# Mutating a minibinder against an actinomycete TIGR03086 family protein

Target, a TIGR03086 family protein from Actinomycetes: MRDVLEKAITETAAVMRGVKPDQLGLPTPCRDWDVQTLANHLLQVATALSLAGRGEPVPGELWGRELMADGWADRFESLAAPAVPAEWAGMARVGEAEMPASVVAAMLVSDAVLHGWDLARATGQEYRCDPEVAELTYRFVLETGEQGRQMGIFAAPVPVARDAALLDRALGLSGRDPRWARPLSPRG

Starting binder, a 68-residue minibinder: MKKSEIYIKFIINYLLAAIYAIMKDGDEEEEKAVDKMFDLLFKIFRENGMDIEGLEKLYEEWQEKKKR

Structure prediction before any mutation:
Amino acid sequence: MRDVLEKAITETAAVMRGVKPDQLGLPTPCRDWDVQTLANHLLQVATALSLAGRGEPVPGELWGRELMADGWADRFESLAAPAVPAEWAGMARVGEAEMPASVVAAMLVSDAVLHGWDLARATGQEYRCDPEVAELTYRFVLETGEQGRQMGIFAAPVPVARDAALLDRALGLSGRDPRWARPLSPRG
Amino acid sequence: MKKSEIYIKFIINYLLAAIYAIMKDGDEEEEKAVDKMFDLLFKIFRENGMDIEGLEKLYEEWQEKKKR
């Protein structure tokens, strides 16, 4: 878990630092979210990683909290860093629920990876995903995504070739098109 | 976009992900937490006027698993 957490945090942090202020209003693969909303969500994920990694409750209101402030682009890594040495054993509290800490870690890592990719695509950056991180993300999305779709909560899967990279397969299962591109500006 | 709608969707996603993971490969302590997770999901669905039919079906599947 430690190596996977560190790698996911590092790649997502690189994308966060690459976002320019004039990109905050741009659309993302998440139809209802602009770059600013997505960046704020990633700060919430980093905060949740830190809290849960230290054995502290993740408050339910975190997911509605505004965390965007000056220096936000550099803050993701420092907010998430306390999670790297964590054991992720036993139970963790998220909102009013207790959940296995290992499941919370897998959820938070997968969320950081998928939304890190959304942010990279929206801002013209590459999301570089270590194979081990991609495998954890793929397995998590595979095992949990079908049920969310049956509930009408998740988007339909996007078809992806069976020999595609694991991240692309995870993206497709999550309802993301790996070929998504921000609409081009008019050619000058 | 409304922040409360974003918050509700993330909480639902996390609760469902945890329930499915525990149903697949949870230990006895983890399984004890599942009923509370369903209580929270039903509360959220009712408070937001969401269709509970799919959630009720999942709850029945959980109850059948517990009997084994």

All structures and outcomes here are computed rather than measured, with each effect inferred by comparing predicted interfaces.

1. The first design makes the mutation L15N in helix 1 of the binder, where the leucine grazes target A97 and M99. The prediction is a worse binder, so the starting design remains the running best. The model cannot place the variant on the target with confidence. A polar amide probably suits this nonpolar spot poorly, and asparagine is also a weaker helix former than leucine.

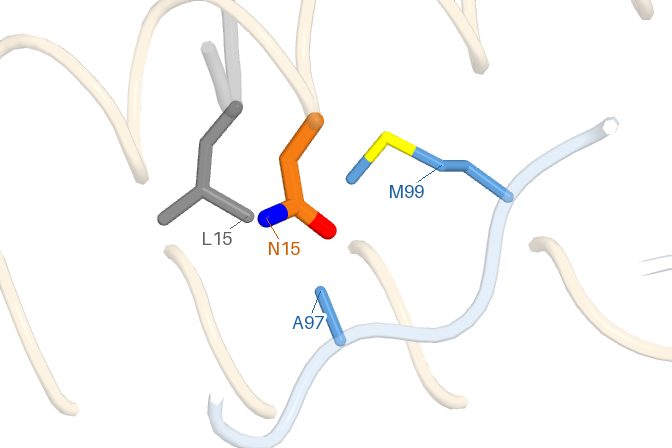
L15N beside target A97 and M99, with the old side chain in gray, the new one in orange and target residues in blue. Throughout, dashed lines are the polar contacts of just the one model drawn; the discussion ignores those that don't recur across predictions.

2. In L15I/E30K/F45Y, binder L15 again starts near target A97 and M99, while in helix 2 E30 rests on target P100 and F45 brushes target I153. By the model's reckoning, this variant is a weaker binder than the running best, and it is dropped. No reliable bound structure emerges, so the effects of earlier branching, a reversed charge and an added hydroxyl cannot be separated.

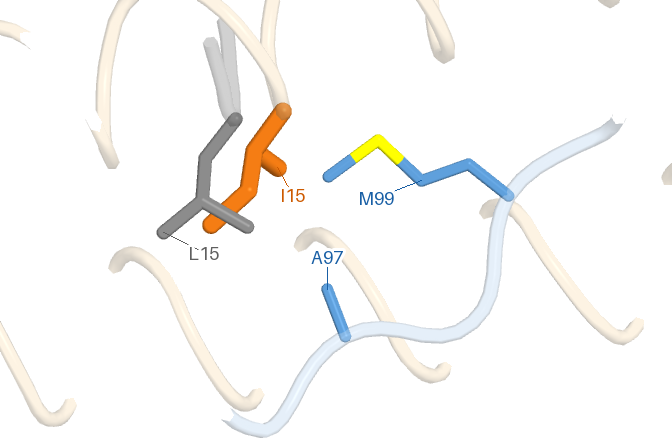
L15I beside target A97 and M99.

3. Y20F removes the hydroxyl from a helix 1 tyrosine that makes only glancing contact with target E143, T144 and Q147. The predicted affinity roughly equals that of the running best, which stays. The phenylalanine lies against target Q147; elsewhere, binder F10 gains target D111 and binder L55 loses target M151. The hydroxyl appears to contribute little.

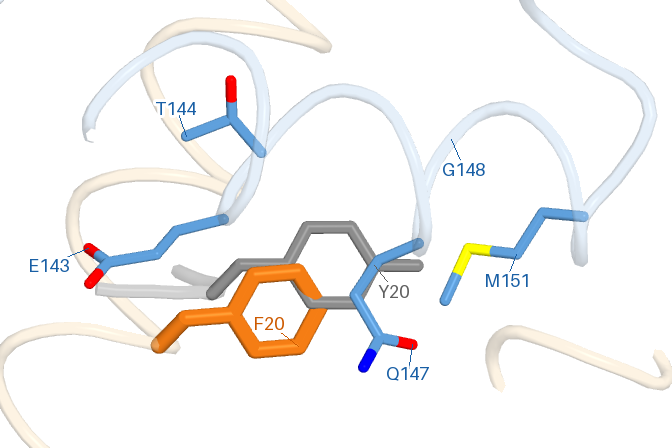
Y20F with target E143, T144, Q147, G148 and M151.

4. M37G strips the side chain from a helix 2 methionine that leans on target M99. Its computed effect is to weaken binding, and it is discarded. The binding position becomes uncertain. Glycine offers no nonpolar side chain and makes a helix more flexible, either of which could account for the loss.

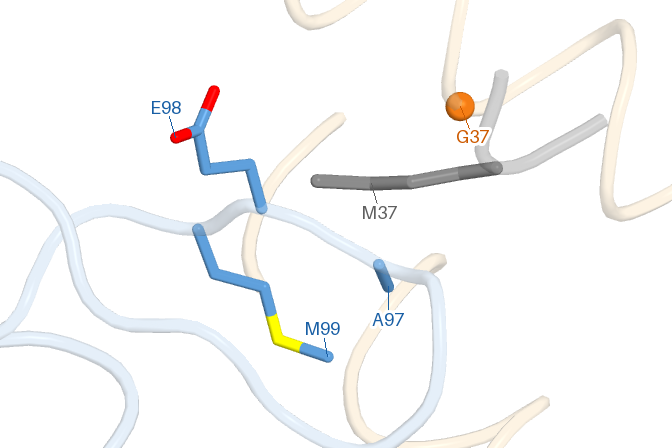
M37G near target A97, E98 and M99.

5. Y20N puts a small amide in place of the binder tyrosine that skims target E143, T144 and Q147. The prediction is a better binder, and it becomes the running best. N20 forms hydrogen bonds with target Q147 and the backbone of target E143. A shorter side chain seems to fit this polar stretch of helix more closely than either aromatic ring.

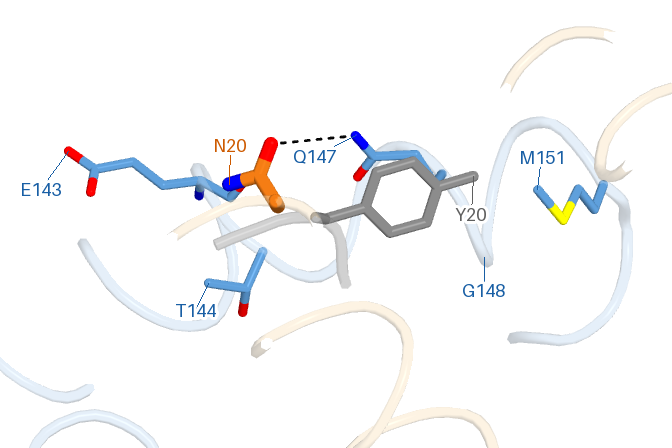
Y20N with target E143, T144, Q147, G148 and M151.

6. L16T shortens a helix 1 leucine that sits against target M151. The model rates the variant about as good a binder as the running best, and L16 is kept. The threonine meets target Q147 instead. Binder K3 gains a hydrogen bond to the backbone of target G64, but binder A17 and M50 lose target T144 and I153, respectively. These and other small shifts seem to cancel.

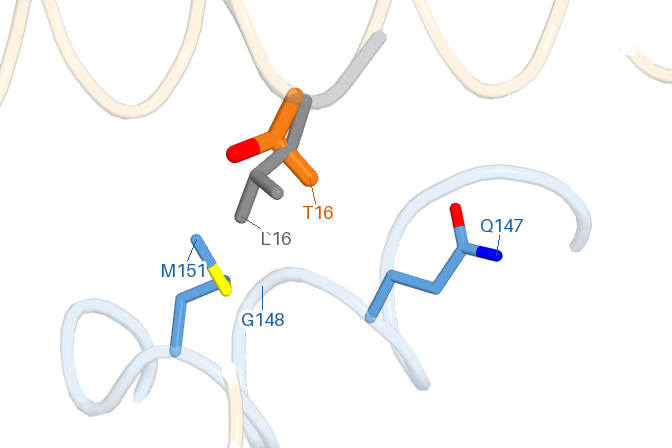
L16T near target Q147, G148 and M151.

7. I11E introduces a negative charge at a helix 1 position with no lasting target contact. The predicted affinity far exceeds that of the running best, and the mutation is carried forward. E11 has no lasting contact either. Binder K36 gains a salt bridge to target E96, while binder N20 loses its bond to the backbone of target E143. The contacts do not explain so large a gain.

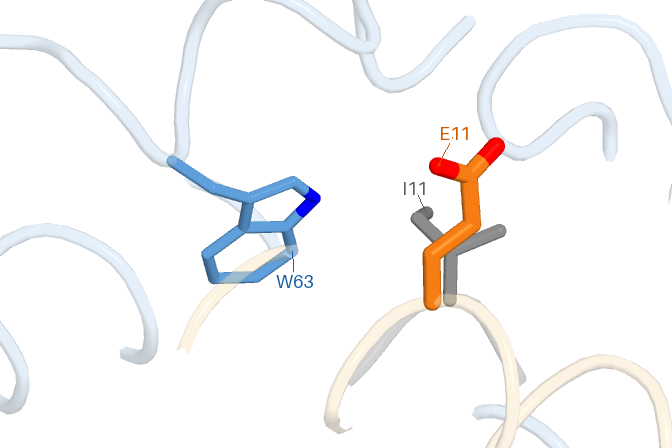
I11E near target W63.

8. Y7W/E30P/L55P alters all three binder helices. Y7 lies against target W63 and hydrogen bonds to its backbone, E30 rests on target M91 and P100, and L55 just reaches target M151. The computed effect is to weaken binding greatly, and the design is dropped. W7 spreads over target G60, E61, W63 and G64, and P55 meets M151, but P30 loses P100. Binder F45 and M50 also leave target I153. Proline lacks the backbone NH that helices rely on, so the two prolines are plausible causes, though neither is tested alone.

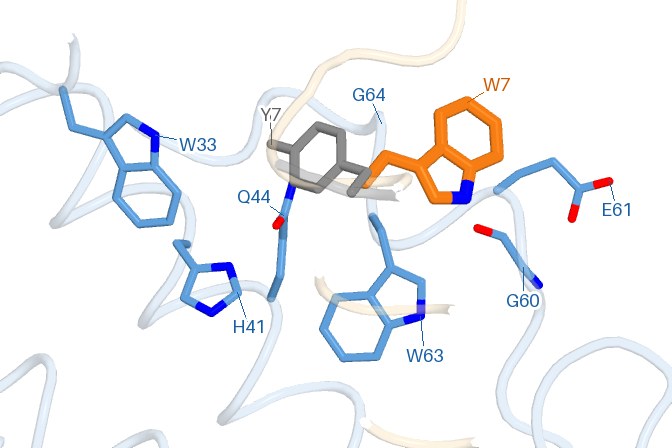
Y7W among target W33, H41, Q44, G60, E61, W63 and G64.

9. K43R exchanges one positive side chain for another at a helix 2 position that holds no regular target contact. The prediction is essentially no change in binding, and the running best stands. R43 does form a salt bridge with target E96. That may add little because water competes for such charges, and binder K36 already pairs with E96 in the running best.

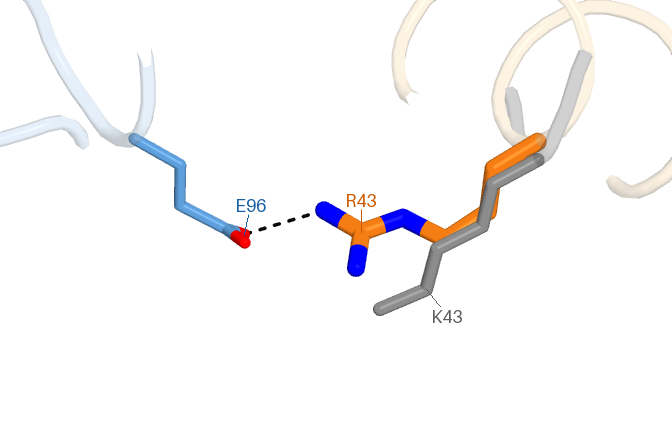
K43R near target E96.

10. Y7R replaces the helix 1 tyrosine that contacts target W63 and bonds to its backbone. In the model, the variant binds about as well as the running best, so it is not adopted. Arginine keeps the W63 contact and bonds to the backbone of target G60 instead. Its long chain and hydrogen-bonding tip apparently cover both of the tyrosine's roles.

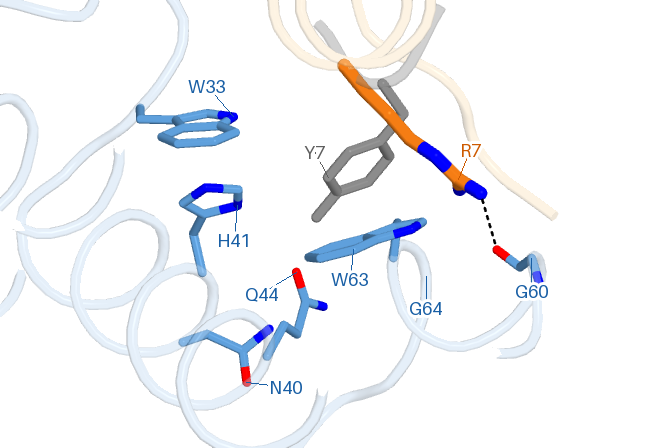
Y7R among target W33, N40, H41, Q44, G60, W63 and G64.

11. L40I moves the branch point of a helix 2 side chain lying across target E96 and A97. The predicted affinity about matches that of the running best, and leucine stays. Isoleucine touches the same two residues, which suggests that this site accepts either shape.

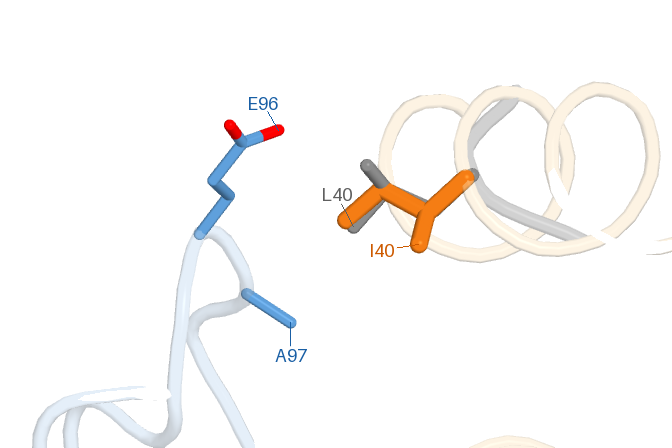
L40I beside target E96 and A97.

12. M37L substitutes leucine for the helix 2 methionine resting on target M99. Its modelled effect is to strengthen binding, giving a new running best. L37 contacts target A97 instead. In helix 1, binder F10, I12 and L16 gain target M107, F154 and Q147, respectively, although binder E30 loses target M91. Given the result with glycine, this position seems to need nonpolar bulk, and the less flexible leucine may seat the binder better.

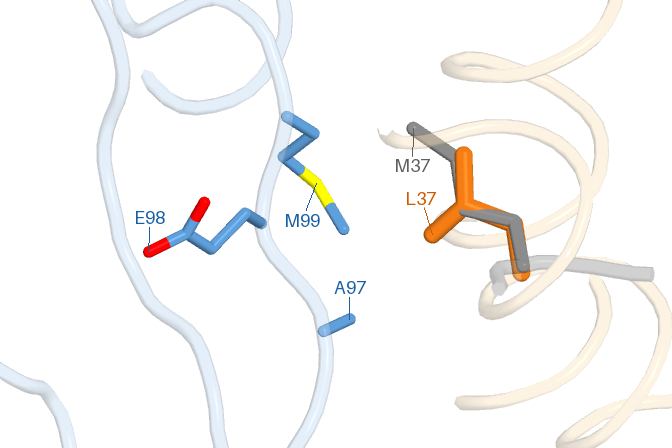
M37L near target A97, E98 and M99.

13. I6R/Y7R/F10I/A17L reworks binder helix 1. Beforehand, I6 touches target W33; Y7 touches target W63; F10 meets target H41, W63, M107 and D111; and A17 meets target F140 and T144. The prediction is a better binder, and all four mutations are carried forward.

The binder shifts on the target. R6 adds target T37, R7 bonds to the backbone of target G60, and I10 settles among target W33, H41 and W63. L17 extends to target M107 and F154, and binder Y14 gains a hydrogen bond to target D111. An unfavorable approach between binder E5 and target D32 also disappears. Fuller nonpolar packing and less repulsion may both help, but no single mutation can be credited.

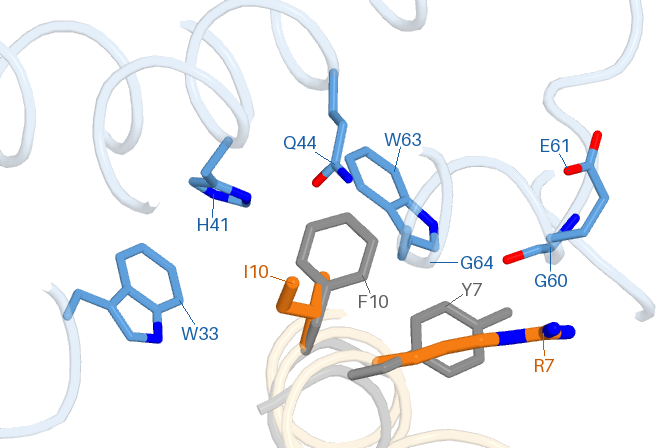
Y7R and F10I, with the old binder laid onto the new pose, among target W33, H41, Q44, G60, E61, W63 and G64.

14. I22L reshapes a helix 1 side chain that lies on target P100. The variant is computed to be a weaker binder than the running best and is set aside. L22 keeps P100 and adds target V103, but binder A21 loses V103, and binder N13 and L16 lose target F154. Leucine may nudge the helix out of position, at a cost that new contacts from binder E11 and Y14 do not repay.

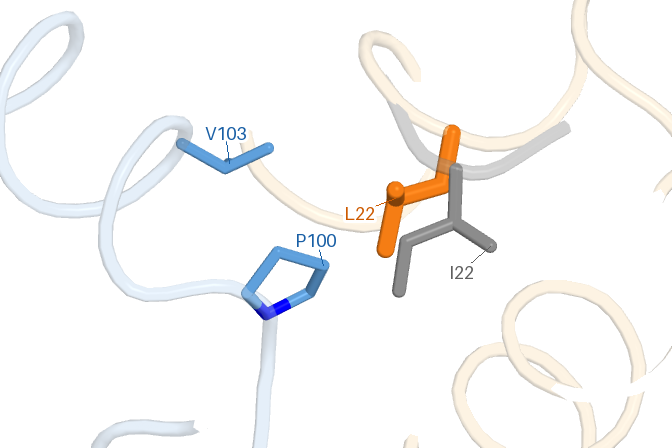
I22L beside target P100 and V103.

15. N13K/N20I/K43R changes two residues in binder helix 1 and one in helix 2. N13 touches target F154, N20 contacts target T144 and Q147 and bonds to the T144 backbone, and K43 has no stable partner. The predicted affinity exceeds that of the running best, which this design replaces.

K13 forms a salt bridge with target D111 and lies along target I153. I20 keeps both contacts without the hydrogen bond, and R43 pairs with target E96. Since K43R alone made little difference earlier, the gain probably involves the other two mutations. Position 20 may depend more on compact size than on polarity.

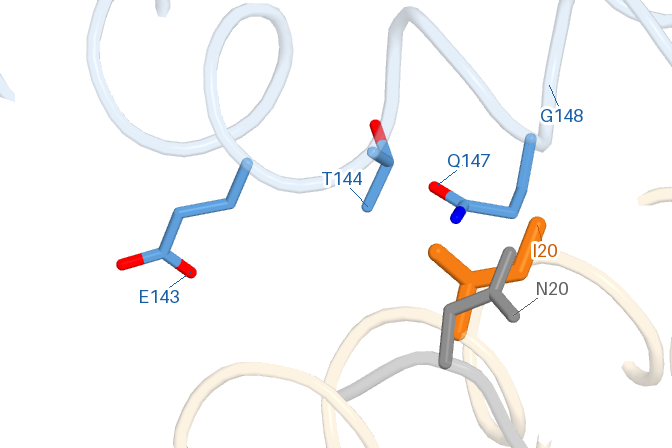
N20I with target E143, T144, Q147 and G148.

16. In L17Y/L40I/R43N, binder L17 in helix 1 starts among target M107, F140, T144, I153 and F154. In helix 2, L40 covers target E96 and A97, and R43 pairs with E96. The modelled effect is to weaken binding, and the running best is retained. Y17 loses I153 and F154, N43 loses the salt bridge, and I40 keeps its contacts. Earlier, neither L40I nor adding that bridge mattered much. This casts suspicion, without proof, on a tyrosine too bulky or polar for the mostly nonpolar pocket.

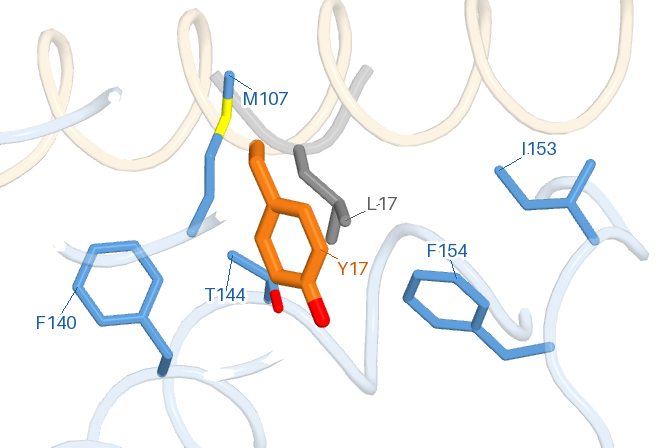
L17Y among target M107, F140, T144, I153 and F154.

17. A18L/V34I/G54S enlarges one residue in each binder helix. A18 touches target M99, V34 has no persistent target contact, and G54 grazes target M151. The prediction is a worse binder, and the design is dropped. L18 reaches target V94, M99, V103, V104 and M107, S54 meets M151, and I34 still has no partner. However, binder L15 loses M99, and binder L40 loses target E96 and A97. The larger residue at 18 may wedge its neighbors away, though its effect is not isolated.

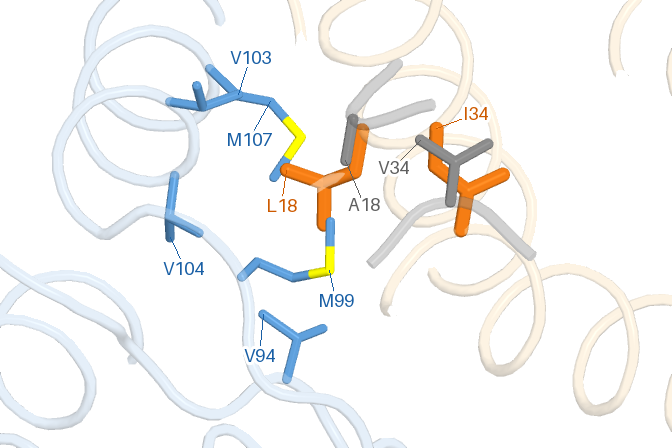
A18L and V34I with target V94, M99, V103, V104 and M107.

The best design overall is design 15, which is predicted to bind far better than the start. It carries I6R/Y7R/F10I/I11E/N13K/A17L/Y20I/M37L/K43R.

Final binder: MKKSERRIKIEIKYLLLAIIAIMKDGDEEEEKAVDKLFDLLFRIFRENGMDIEGLEKLYEEWQEKKKR

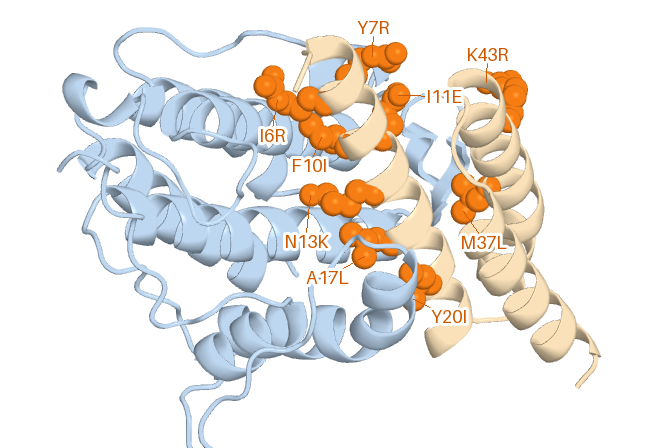
The whole final complex, with the target in pale blue, the binder in pale orange and side chains that differ from the start as orange spheres.

The predictions favor an interface carried mainly by binder helix 1. At its center, L17 fills the pocket around target M107, F140, I153 and F154, while binder K13 and Y14 offer a positive charge and a hydroxyl to target D111. Binder R6, R7 and I10 cover the region of target W33 and W63. Glutamate is strongly preferred to isoleucine at binder position 11, for unclear reasons, and compact asparagine or isoleucine suits position 20 beside target Q147.

Along target A97 to P100, the predictions favor nonpolar binder residues of particular shapes: leucine at 15 and 37, isoleucine at 22, and either at 40. The salt bridge from binder position 43 appears optional. They disfavor asparagine at 15, leucine at 22 and glycine at 37. On evidence from combined mutations only, they also argue against tyrosine at 17, leucine at 18 and prolines within the binder's helices.